# A helical minibinder against mannose-6-phosphate isomerase

The starting design is an 85-residue minibinder that rests its first and third helices on a patch of strands and loops of mannose-6-phosphate isomerase. The structures and the effects of mutations described here are all computed predictions, not measurements.

Target sequence: MIPKINLDNKLKEIEKPWSPIEVARINEYVIRMALFNGEYHWHKHTNEDELFYVYRGSIVIQLRDFPDIVLHEGEMALVPRGVEHCPKALEPSYVLMFEPAVLKSKGD

Starting binder: NAAKDKAQSRKASDEMLKESQKVQKVVKRVKEKGGDKKKIAKRFRRIEKRLTKFVKKTVKNKAQRADLLKLLNGRARRALAQLAQ

This is the structural model for those sequences.
């Protein structure tokens, strides 16, 4: 049986900010979801791109060497590998990350 | 210049984050202990108005200012909706 995924149900599994859960896997890639609240830390993913999609709320992706990206609900941005970034949430926000399964959320 | 614009935008979004954290504390307290929802609604709308003035004063780049102002639209309403949950 191929189960349907309801994101409103999945987000109830999240207990604290910055603690991603797995939503689905697509070969070597994964869709994760996290509650963003406050400001994370500066980090990068040397070998992995990371696509952010705002399911609910709004965030700012602060970038070291590029203009910051403001994402409203329903918007997305791809942060290329090697780009140092620090997400912050201006309100509690649920964010999907499309990324390789090996990506370490805290950075490398 | 681009560095100046970036600093201005980040200063504004940092202030917005600080106020969001205060609003979240108020929502949590009201859910746990109750409170006058009309008075709290008035407080949240006043915060949103102050932040709007702050963004307009702080962020000179029109596109970046517009993006931040769009984030403020309806924030008080969304915070108040959390009290009904």
């Amino acid at each position: 049986m191929i189960p349907k995924i309801n994101l409103d149900n999945k987000l109830k599994e999240i207990e604290k900010p910055w603690s991603p859960i797995e939503v689905a896997r697509i070969n070597e890639y994964v869709i994760r979801m996290a509650l963003f609240n406050g400001e994370y830390h500066w980090h990068k993913h040397t070998n992995e791109d990371e696509l952010f999609y705002v399911y609910r709320g709004s965030i700012v992706i602060q970038l070291r060497d590029f203009p910051d990206i403001v994402l409203h609900e329903g918007e997305m941005a791809l942060v290329p590998r090697g780009v140092e970034h620090c997400p912050k949430a201006l309100e509690p926000s649920y964010v999907l990350m499309f990324e390789p399964a090996v990506l370490k959320s805290k950075g490398d | 210049n681009a560095a100046k614009d970036k600093a201005q935008s980040r200063k504004a979004s940092d202030e917005m984050l600080k106020e969001s954290q205060k609003v979240q504390k108020v929502v949590k307290r009201v859910k746990e202990k109750g409170g006058d929802k009309k008075k709290i609604a008035k407080r949240f709308r006043r915060i949103e108005k102050r932040l709007t003035k702050f963004v307009k004063k702080t962020v000179k780049n029109k596109a970046q200012r517009a993006d931040l102002l769009k984030l403020l639209n309806g924030r008080a309403r969304r915070a108040l909706a959390q009290l009904a949950q």

On helix 1, Lys6 and Arg10 meet the target stretch from Gln62 to Asp68, while Ser13, Asp14 and Leu17 gather around target Lys88. Binder Met16 and Ser20 contact target Leu90, and Gln24 reaches target Asn37 and Pro92. On helix 3, Asp67, Lys70 and Leu71 cover the area of target Val70 and His72. Binder Arg75 hydrogen-bonds to the backbone of target Leu90, and Arg78 pairs with target Glu91.

## Helix 1 and the target's loops

Trial 1 makes the binder mutation Asp14Asn. The aspartate forms a salt bridge with target Lys88 but also lies near the negative charge of target Glu39. Predicted affinity is essentially unchanged, so the starting design stays. Asn14 hydrogen-bonds to Lys88, and losing an attraction along with a repulsion may roughly balance out.

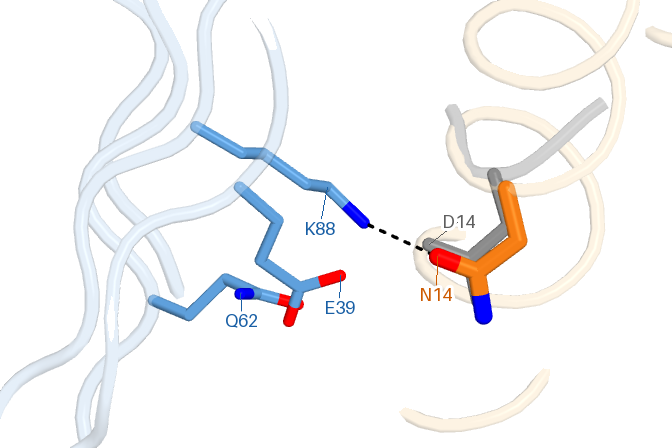
Asp14Asn beside target Glu39, Gln62 and Lys88, with the old side chain in gray, the new one in orange and target residues in blue. Throughout, dashed lines are the polar contacts of just the one model drawn; the discussion ignores those that don't recur across predictions.

Trial 2, Lys6Gln, replaces a lysine that hydrogen-bonds to the target backbone at Leu63, Arg64 and Phe66. The variant performs on a par with the start in silico and is not kept. Gln6 bonds to the backbone of target Phe66 and Asp68 and rests against Pro67 and Asp68, apparently trading one hold on this loop for a comparable one.

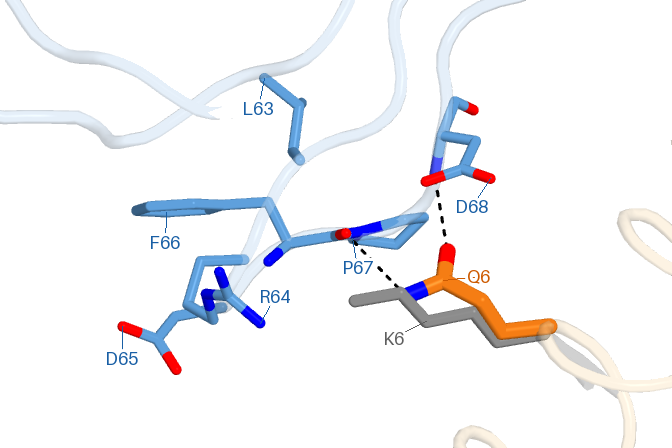
Lys6Gln along the target stretch from Leu63 to Asp68.

In trial 3, Met16Tyr puts an aromatic ring where methionine lies against target Leu90. The modelled interface deteriorates, and Met16 stays. The binder adopts a different pose, with Tyr16 touching and hydrogen-bonding to target Asp68. The rigid ring may fit beside Leu90 less easily than a flexible methionine does.

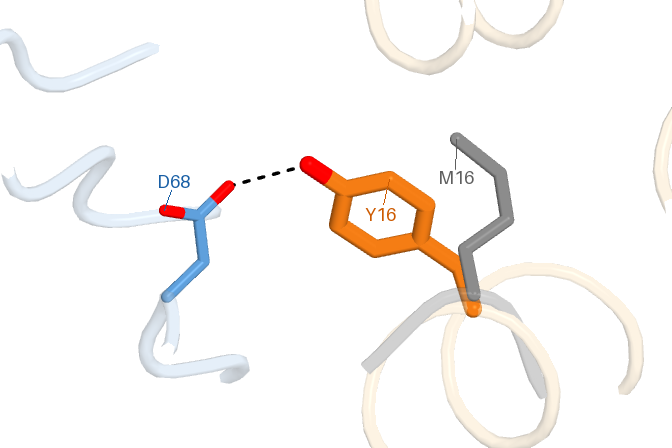
Met16Tyr near target Asp68, with the old binder laid onto the new pose.

## Helix 3, from the strands to target Glu91

Trial 4 is Leu71Met, at a binder leucine that contacts target Val70 and His72. This variant is predicted to bind more tightly and becomes the best design so far. Met71 lies across target Ser58, Ile59 and Val60 and reaches Leu90. Its longer, unbranched side chain probably gains access to nonpolar surface that leucine covers poorly. Nearby, binder Asp67 now hydrogen-bonds to His72 through its side chain instead of its backbone.

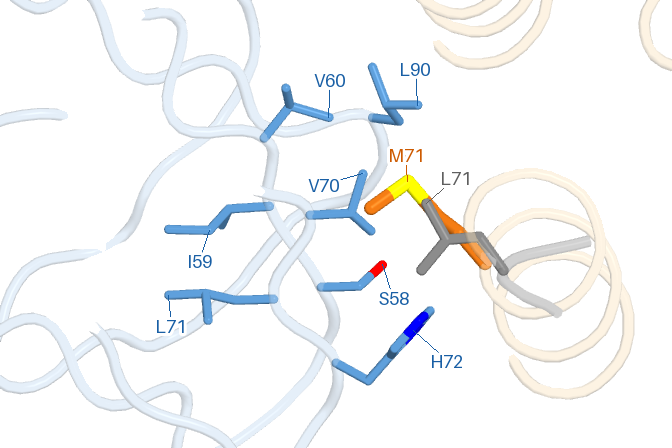
Leu71Met among target Ser58, Ile59, Val60, Val70, His72 and Leu90.

Trial 5 tests Arg78Ser, shortening the residue that forms a salt bridge with target Glu91. The modelled interface is about as good as before, and the arginine is retained. Ser78 hydrogen-bonds to the same glutamate, which seems an adequate substitute in this background, although binder Leu17 loses contact with target Lys88.

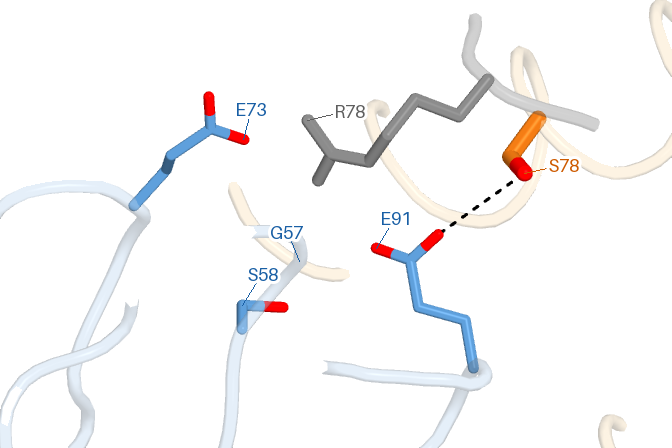
Arg78Ser with target Gly57, Ser58, Glu73 and Glu91.

Trial 6 introduces Gln82Arg near the end of helix 3, where the glutamine has no consistent contact with the target. Predicted affinity increases, and Arg82 is carried forward with Met71. The arginine only grazes target Pro92, while Met71 adds a contact with target Val70. These small changes do not clearly explain the gain, though extra positive charge in the neighbourhood of target Glu91 may help.

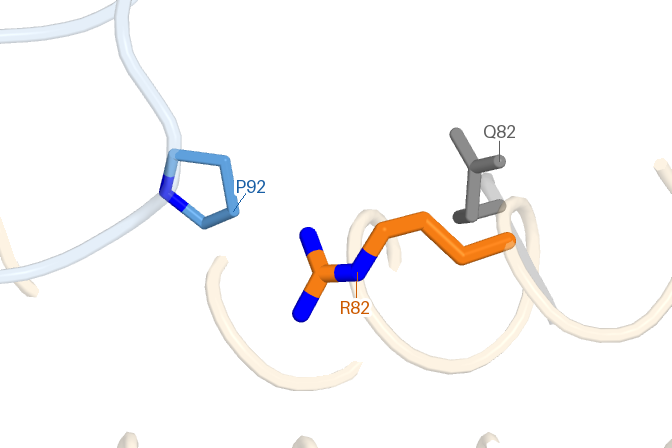
Gln82Arg next to target Pro92.

Trial 7 repeats Arg78Ser with Arg82 in place, again removing the salt bridge from Arg78 to target Glu91. This time the variant underperforms the best design so far in silico and is dropped. Ser78 hydrogen-bonds to Glu91 as before, and binder Ser13 loses contact with target Leu90. The local exchange matches trial 5, so its cost appears to depend on the rest of the binder.

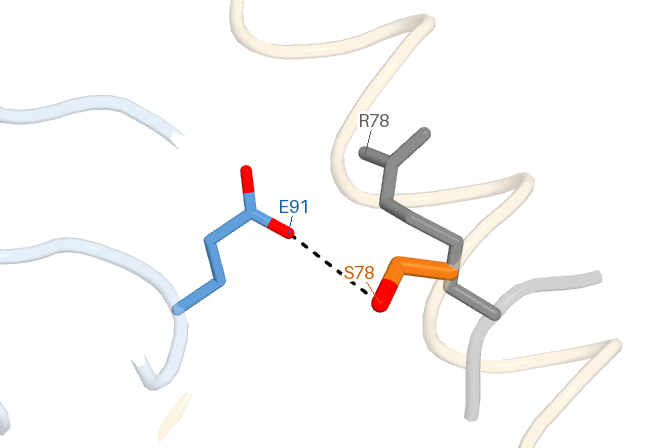
Arg78Ser facing target Glu91.

## Around target Lys88 and Leu90

Trial 8, Met16Arg, places a positive charge at the binder position that leans on target Leu90. The mutation is predicted to destabilize the complex severely and is discarded. No reliable pose emerges, so there are no new contacts to interpret. A likely reason is the cost of taking a charged group out of water and holding it against leucine.

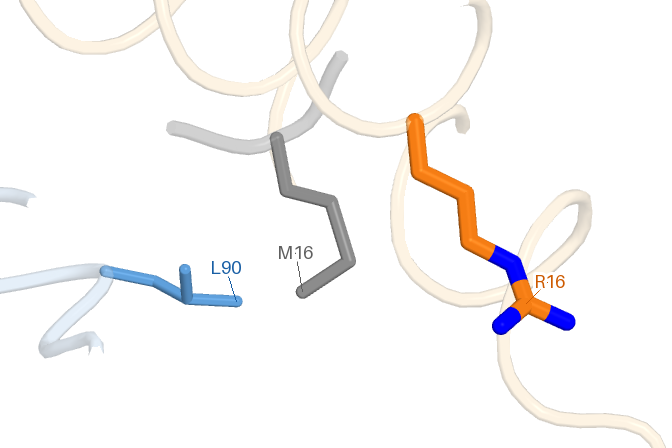
Met16Arg and target Leu90, with the variant laid onto the earlier design's pose.

Trial 9 is the double mutation Asp14Glu/Leu17Ile. Binder Asp14 pairs with target Lys88 near Glu39, and binder Leu17 touches target Gly38, Lys88 and Leu90. Predicted affinity decreases, so neither change is kept. Ile17 has the same partners as the leucine, but Glu14 makes no lasting contact. Binder Lys6 also loses its bond to the target Arg64 backbone, and Met71 comes off target Val60. The missing salt bridge is a plausible cause, but the effects of the two mutations cannot be separated.

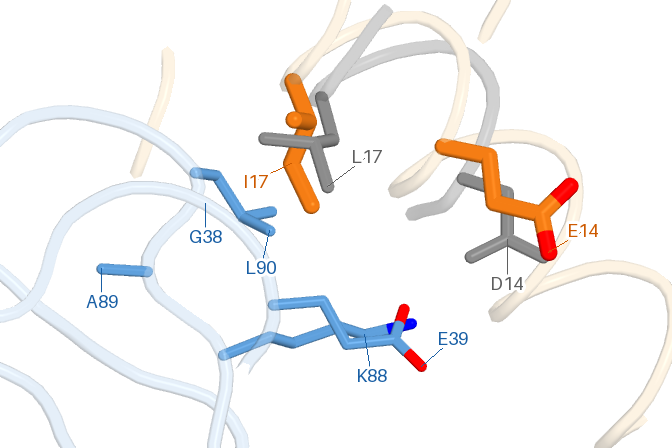
Asp14Glu/Leu17Ile with target Gly38, Glu39, Lys88, Ala89 and Leu90.

In trial 10, Met16Glu swaps the methionine on target Leu90 for a negatively charged residue. The variant underperforms by a wide margin in silico and is set aside. It cannot be placed on the target with confidence. Since both charges fare so poorly here, the position probably needs nonpolar character.

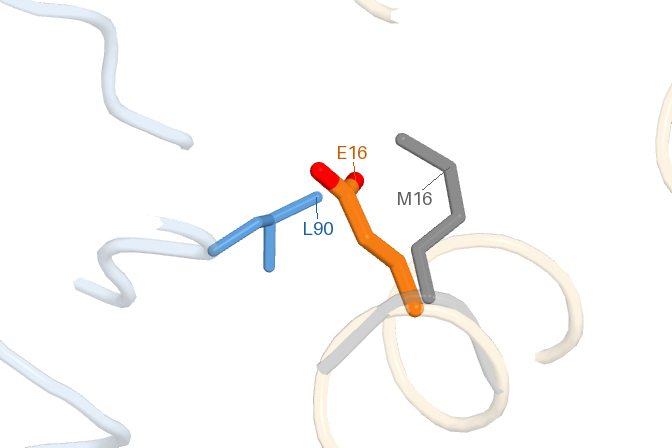
Met16Glu beside target Leu90, with the variant superimposed on the earlier design's pose.

Trial 11 is Met71Lys, at the methionine now covering target Ser58, Ile59, Val60, Val70 and Leu90. The modelled interface deteriorates sharply, and Met71 stays. Lys71 touches target Gly57 and Ser58, bonds to the Gly57 backbone and forms a salt bridge with target Glu91. Meanwhile, binder Ser13 and Leu17 come off Leu90, and Ser20 loses its hydrogen bond to that residue's backbone. The new polar contacts seem a poor exchange for nonpolar packing and a well-seated helix 1.

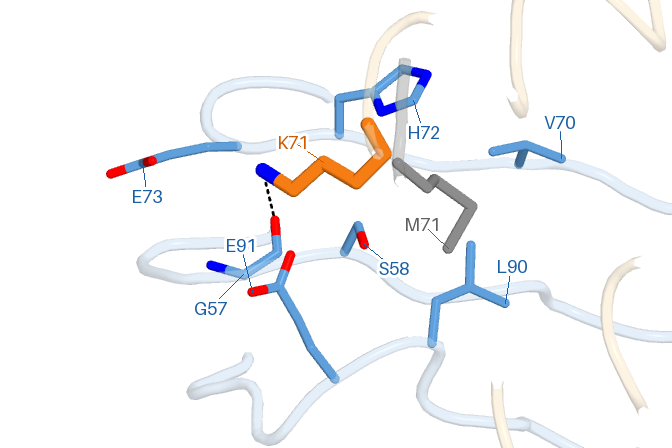
Met71Lys among target Gly57, Ser58, Val70, Leu90 and Glu91.

Trial 12, Gln24Phe, replaces a glutamine that hydrogen-bonds to target Asn37 and rests on Pro92. The variant is predicted to bind far more weakly and is not adopted. Its placement on the target is too uncertain to read. Phenylalanine cannot supply the amide's hydrogen bond, and its ring may also be too bulky for this spot.

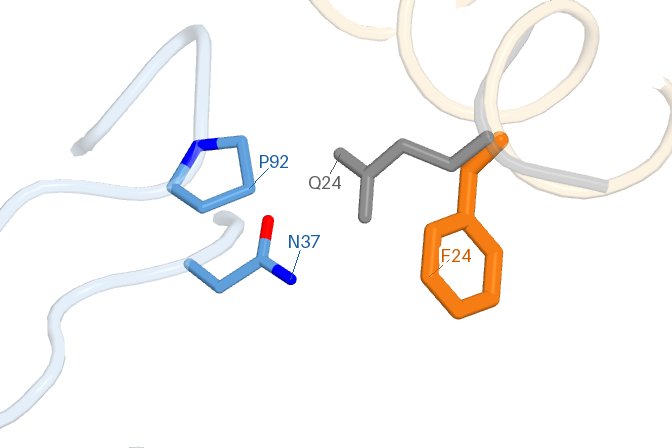
Gln24Phe near target Asn37 and Pro92, with the variant laid onto the earlier design's pose.

Trial 13 combines Arg75Phe/Arg78Ser, changing arginines that at this stage both form salt bridges with target Glu91. The modelled interface improves, and both mutations join the best design so far. Phe75 sits against target Leu90, and Ser78 hydrogen-bonds to Glu91.

Contacts shift on helix 1 as well. Lys6 gives up the target Arg64 backbone for contact with Phe66 and a salt bridge with Asp68, and Arg10 gains contact with target Gln62. Binder Ser13 and Gln24 lose their packing against target Leu90 and Pro92, respectively. Arg78Ser alone underperforms in silico on this same background in trial 7, so Phe75 probably drives the gain, perhaps by covering more of Leu90. Whether Ser78 helps once Phe75 is present is untested.

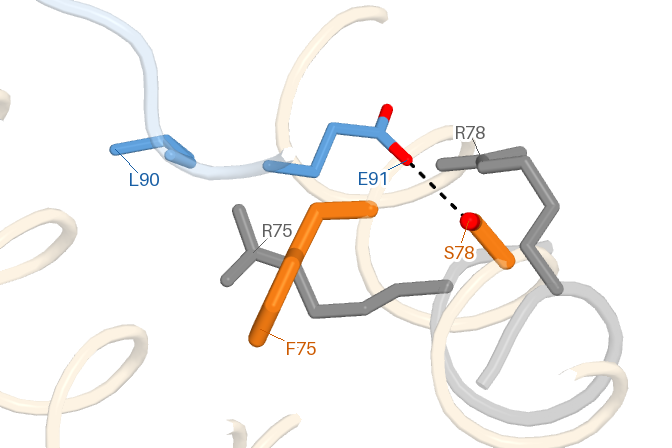
Arg75Phe/Arg78Ser with target Leu90 and Glu91.

## The polar contacts and the rim

Trial 14 makes Arg10Gln. The arginine lies against target Trp42, Gln62 and Asp68, bonds to the Leu63 backbone and forms a salt bridge with Asp68. The mutation is predicted to destabilize the complex, so Arg10 remains. Gln10 only brushes target Gln62, Asp68 and Lys88, while binder Lys6 and Leu17 lose packing against target Phe66 and Glu39, respectively. Glutamine likely lacks both the reach and the charge this site favors.

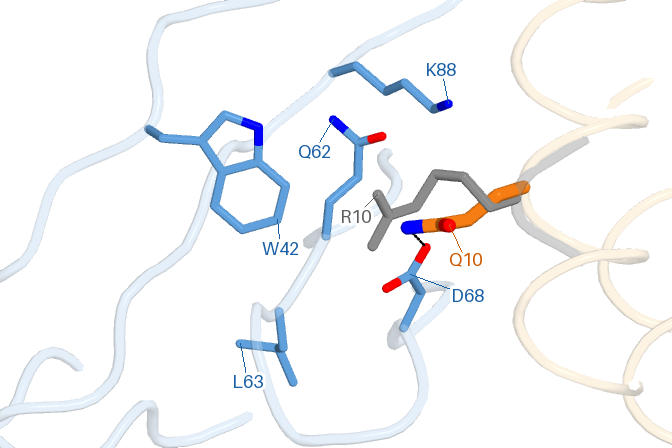
Arg10Gln among target Trp42, Gln62, Leu63, Asp68 and Lys88.

Trial 15, Ala81Lys, alters a helix 3 residue with no regular partner on the target. Predicted affinity holds about level, and the alanine stays. Lys81 finds no partner either, which suggests that simply adding positive charge to this end of the helix is not enough.

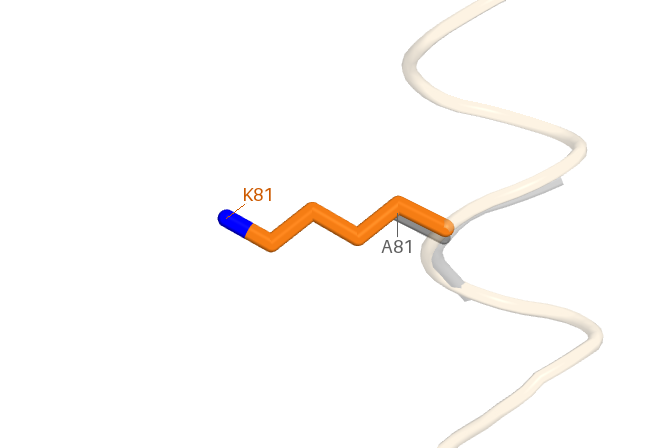
Ala81Lys, with no target residue close enough to be drawn.

Trial 16 tests Ser13Thr/Gln24Asn. Binder Ser13 hydrogen-bonds to target Lys88, and binder Gln24 to target Asn37 and the Leu90 backbone. The pair is predicted to bind more weakly and is left out. Thr13 keeps the Lys88 bond and adds contact with target Val60, and binder Phe75 now touches target Glu91. Asn24 holds the Leu90 backbone but loses Asn37. The shorter amide may be responsible, though neither mutation is tested alone.

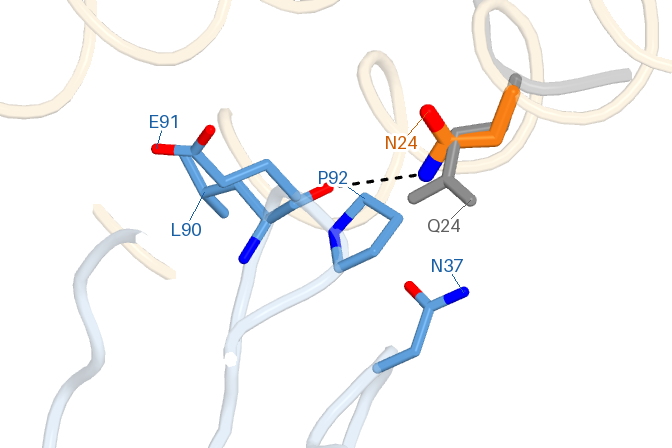
Gln24Asn with target Asn37, Leu90, Glu91 and Pro92.

Trial 17, Asp67Glu, lengthens an acidic residue that touches target Val70 and hydrogen-bonds to His72. The modelled interface shows no clear change, so Asp67 is retained. Glu67 preserves both interactions, which probably explains the tie, and approaches the like charge of target Glu75 without an evident net cost.

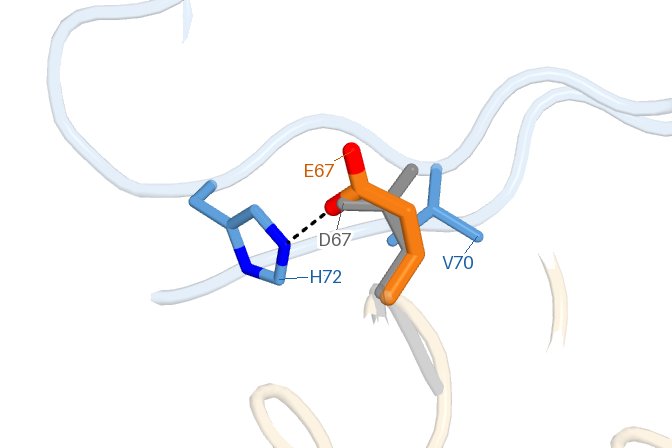
Asp67Glu beside target Val70 and His72.

## The interface as a whole

The best design overall carries Leu71Met/Arg75Phe/Arg78Ser/Gln82Arg. It far outperforms the starting design in silico, and its interface is predicted with confidence. In this model, binder Arg82 forms a salt bridge with target Glu91.

Final binder: NAAKDKAQSRKASDEMLKESQKVQKVVKRVKEKGGDKKKIAKRFRRIEKRLTKFVKKTVKNKAQRADLLKMLNGFARSALARLAQ

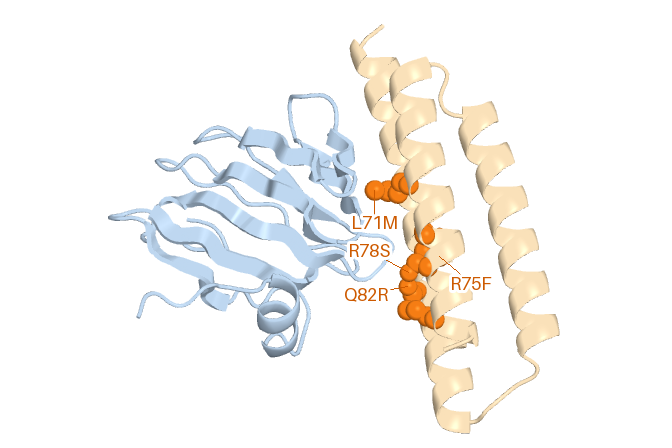
The whole final complex, with the target in pale blue, the binder in pale orange and the side chains that differ from the start as orange spheres.

The predictions favor nonpolar cover for target Leu90 and the neighbouring Ser58 to Val60 strand. On the binder, that means flexible methionines at 16 and 71 and a phenylalanine at 75, with Leu17 alongside. Charge at 16 or 71 is strongly disfavored in the variants tried, even when it brings a new salt bridge. Tyrosine at 16 is also disfavored.

Around that patch, the models prefer polar side chains of suitable length. Binder Arg10 spans target Trp42, Gln62 and Asp68, Ser13 and an aspartate or asparagine at 14 engage target Lys88, and Gln24 links target Asn37 to the Leu90 backbone. The predictions argue against glutamine at 10 and especially phenylalanine at 24. Even the conservative pairs Asp14Glu/Leu17Ile and Ser13Thr/Gln24Asn lower predicted affinity.

Near target Glu91, the favored arrangement is binder Arg82 with Ser78 and Phe75. These positions are best judged together, because the effect of serine at 78 varies with its neighbours. Binder positions 6, 67 and 81 each tolerate the one substitution tried, with no predicted gain.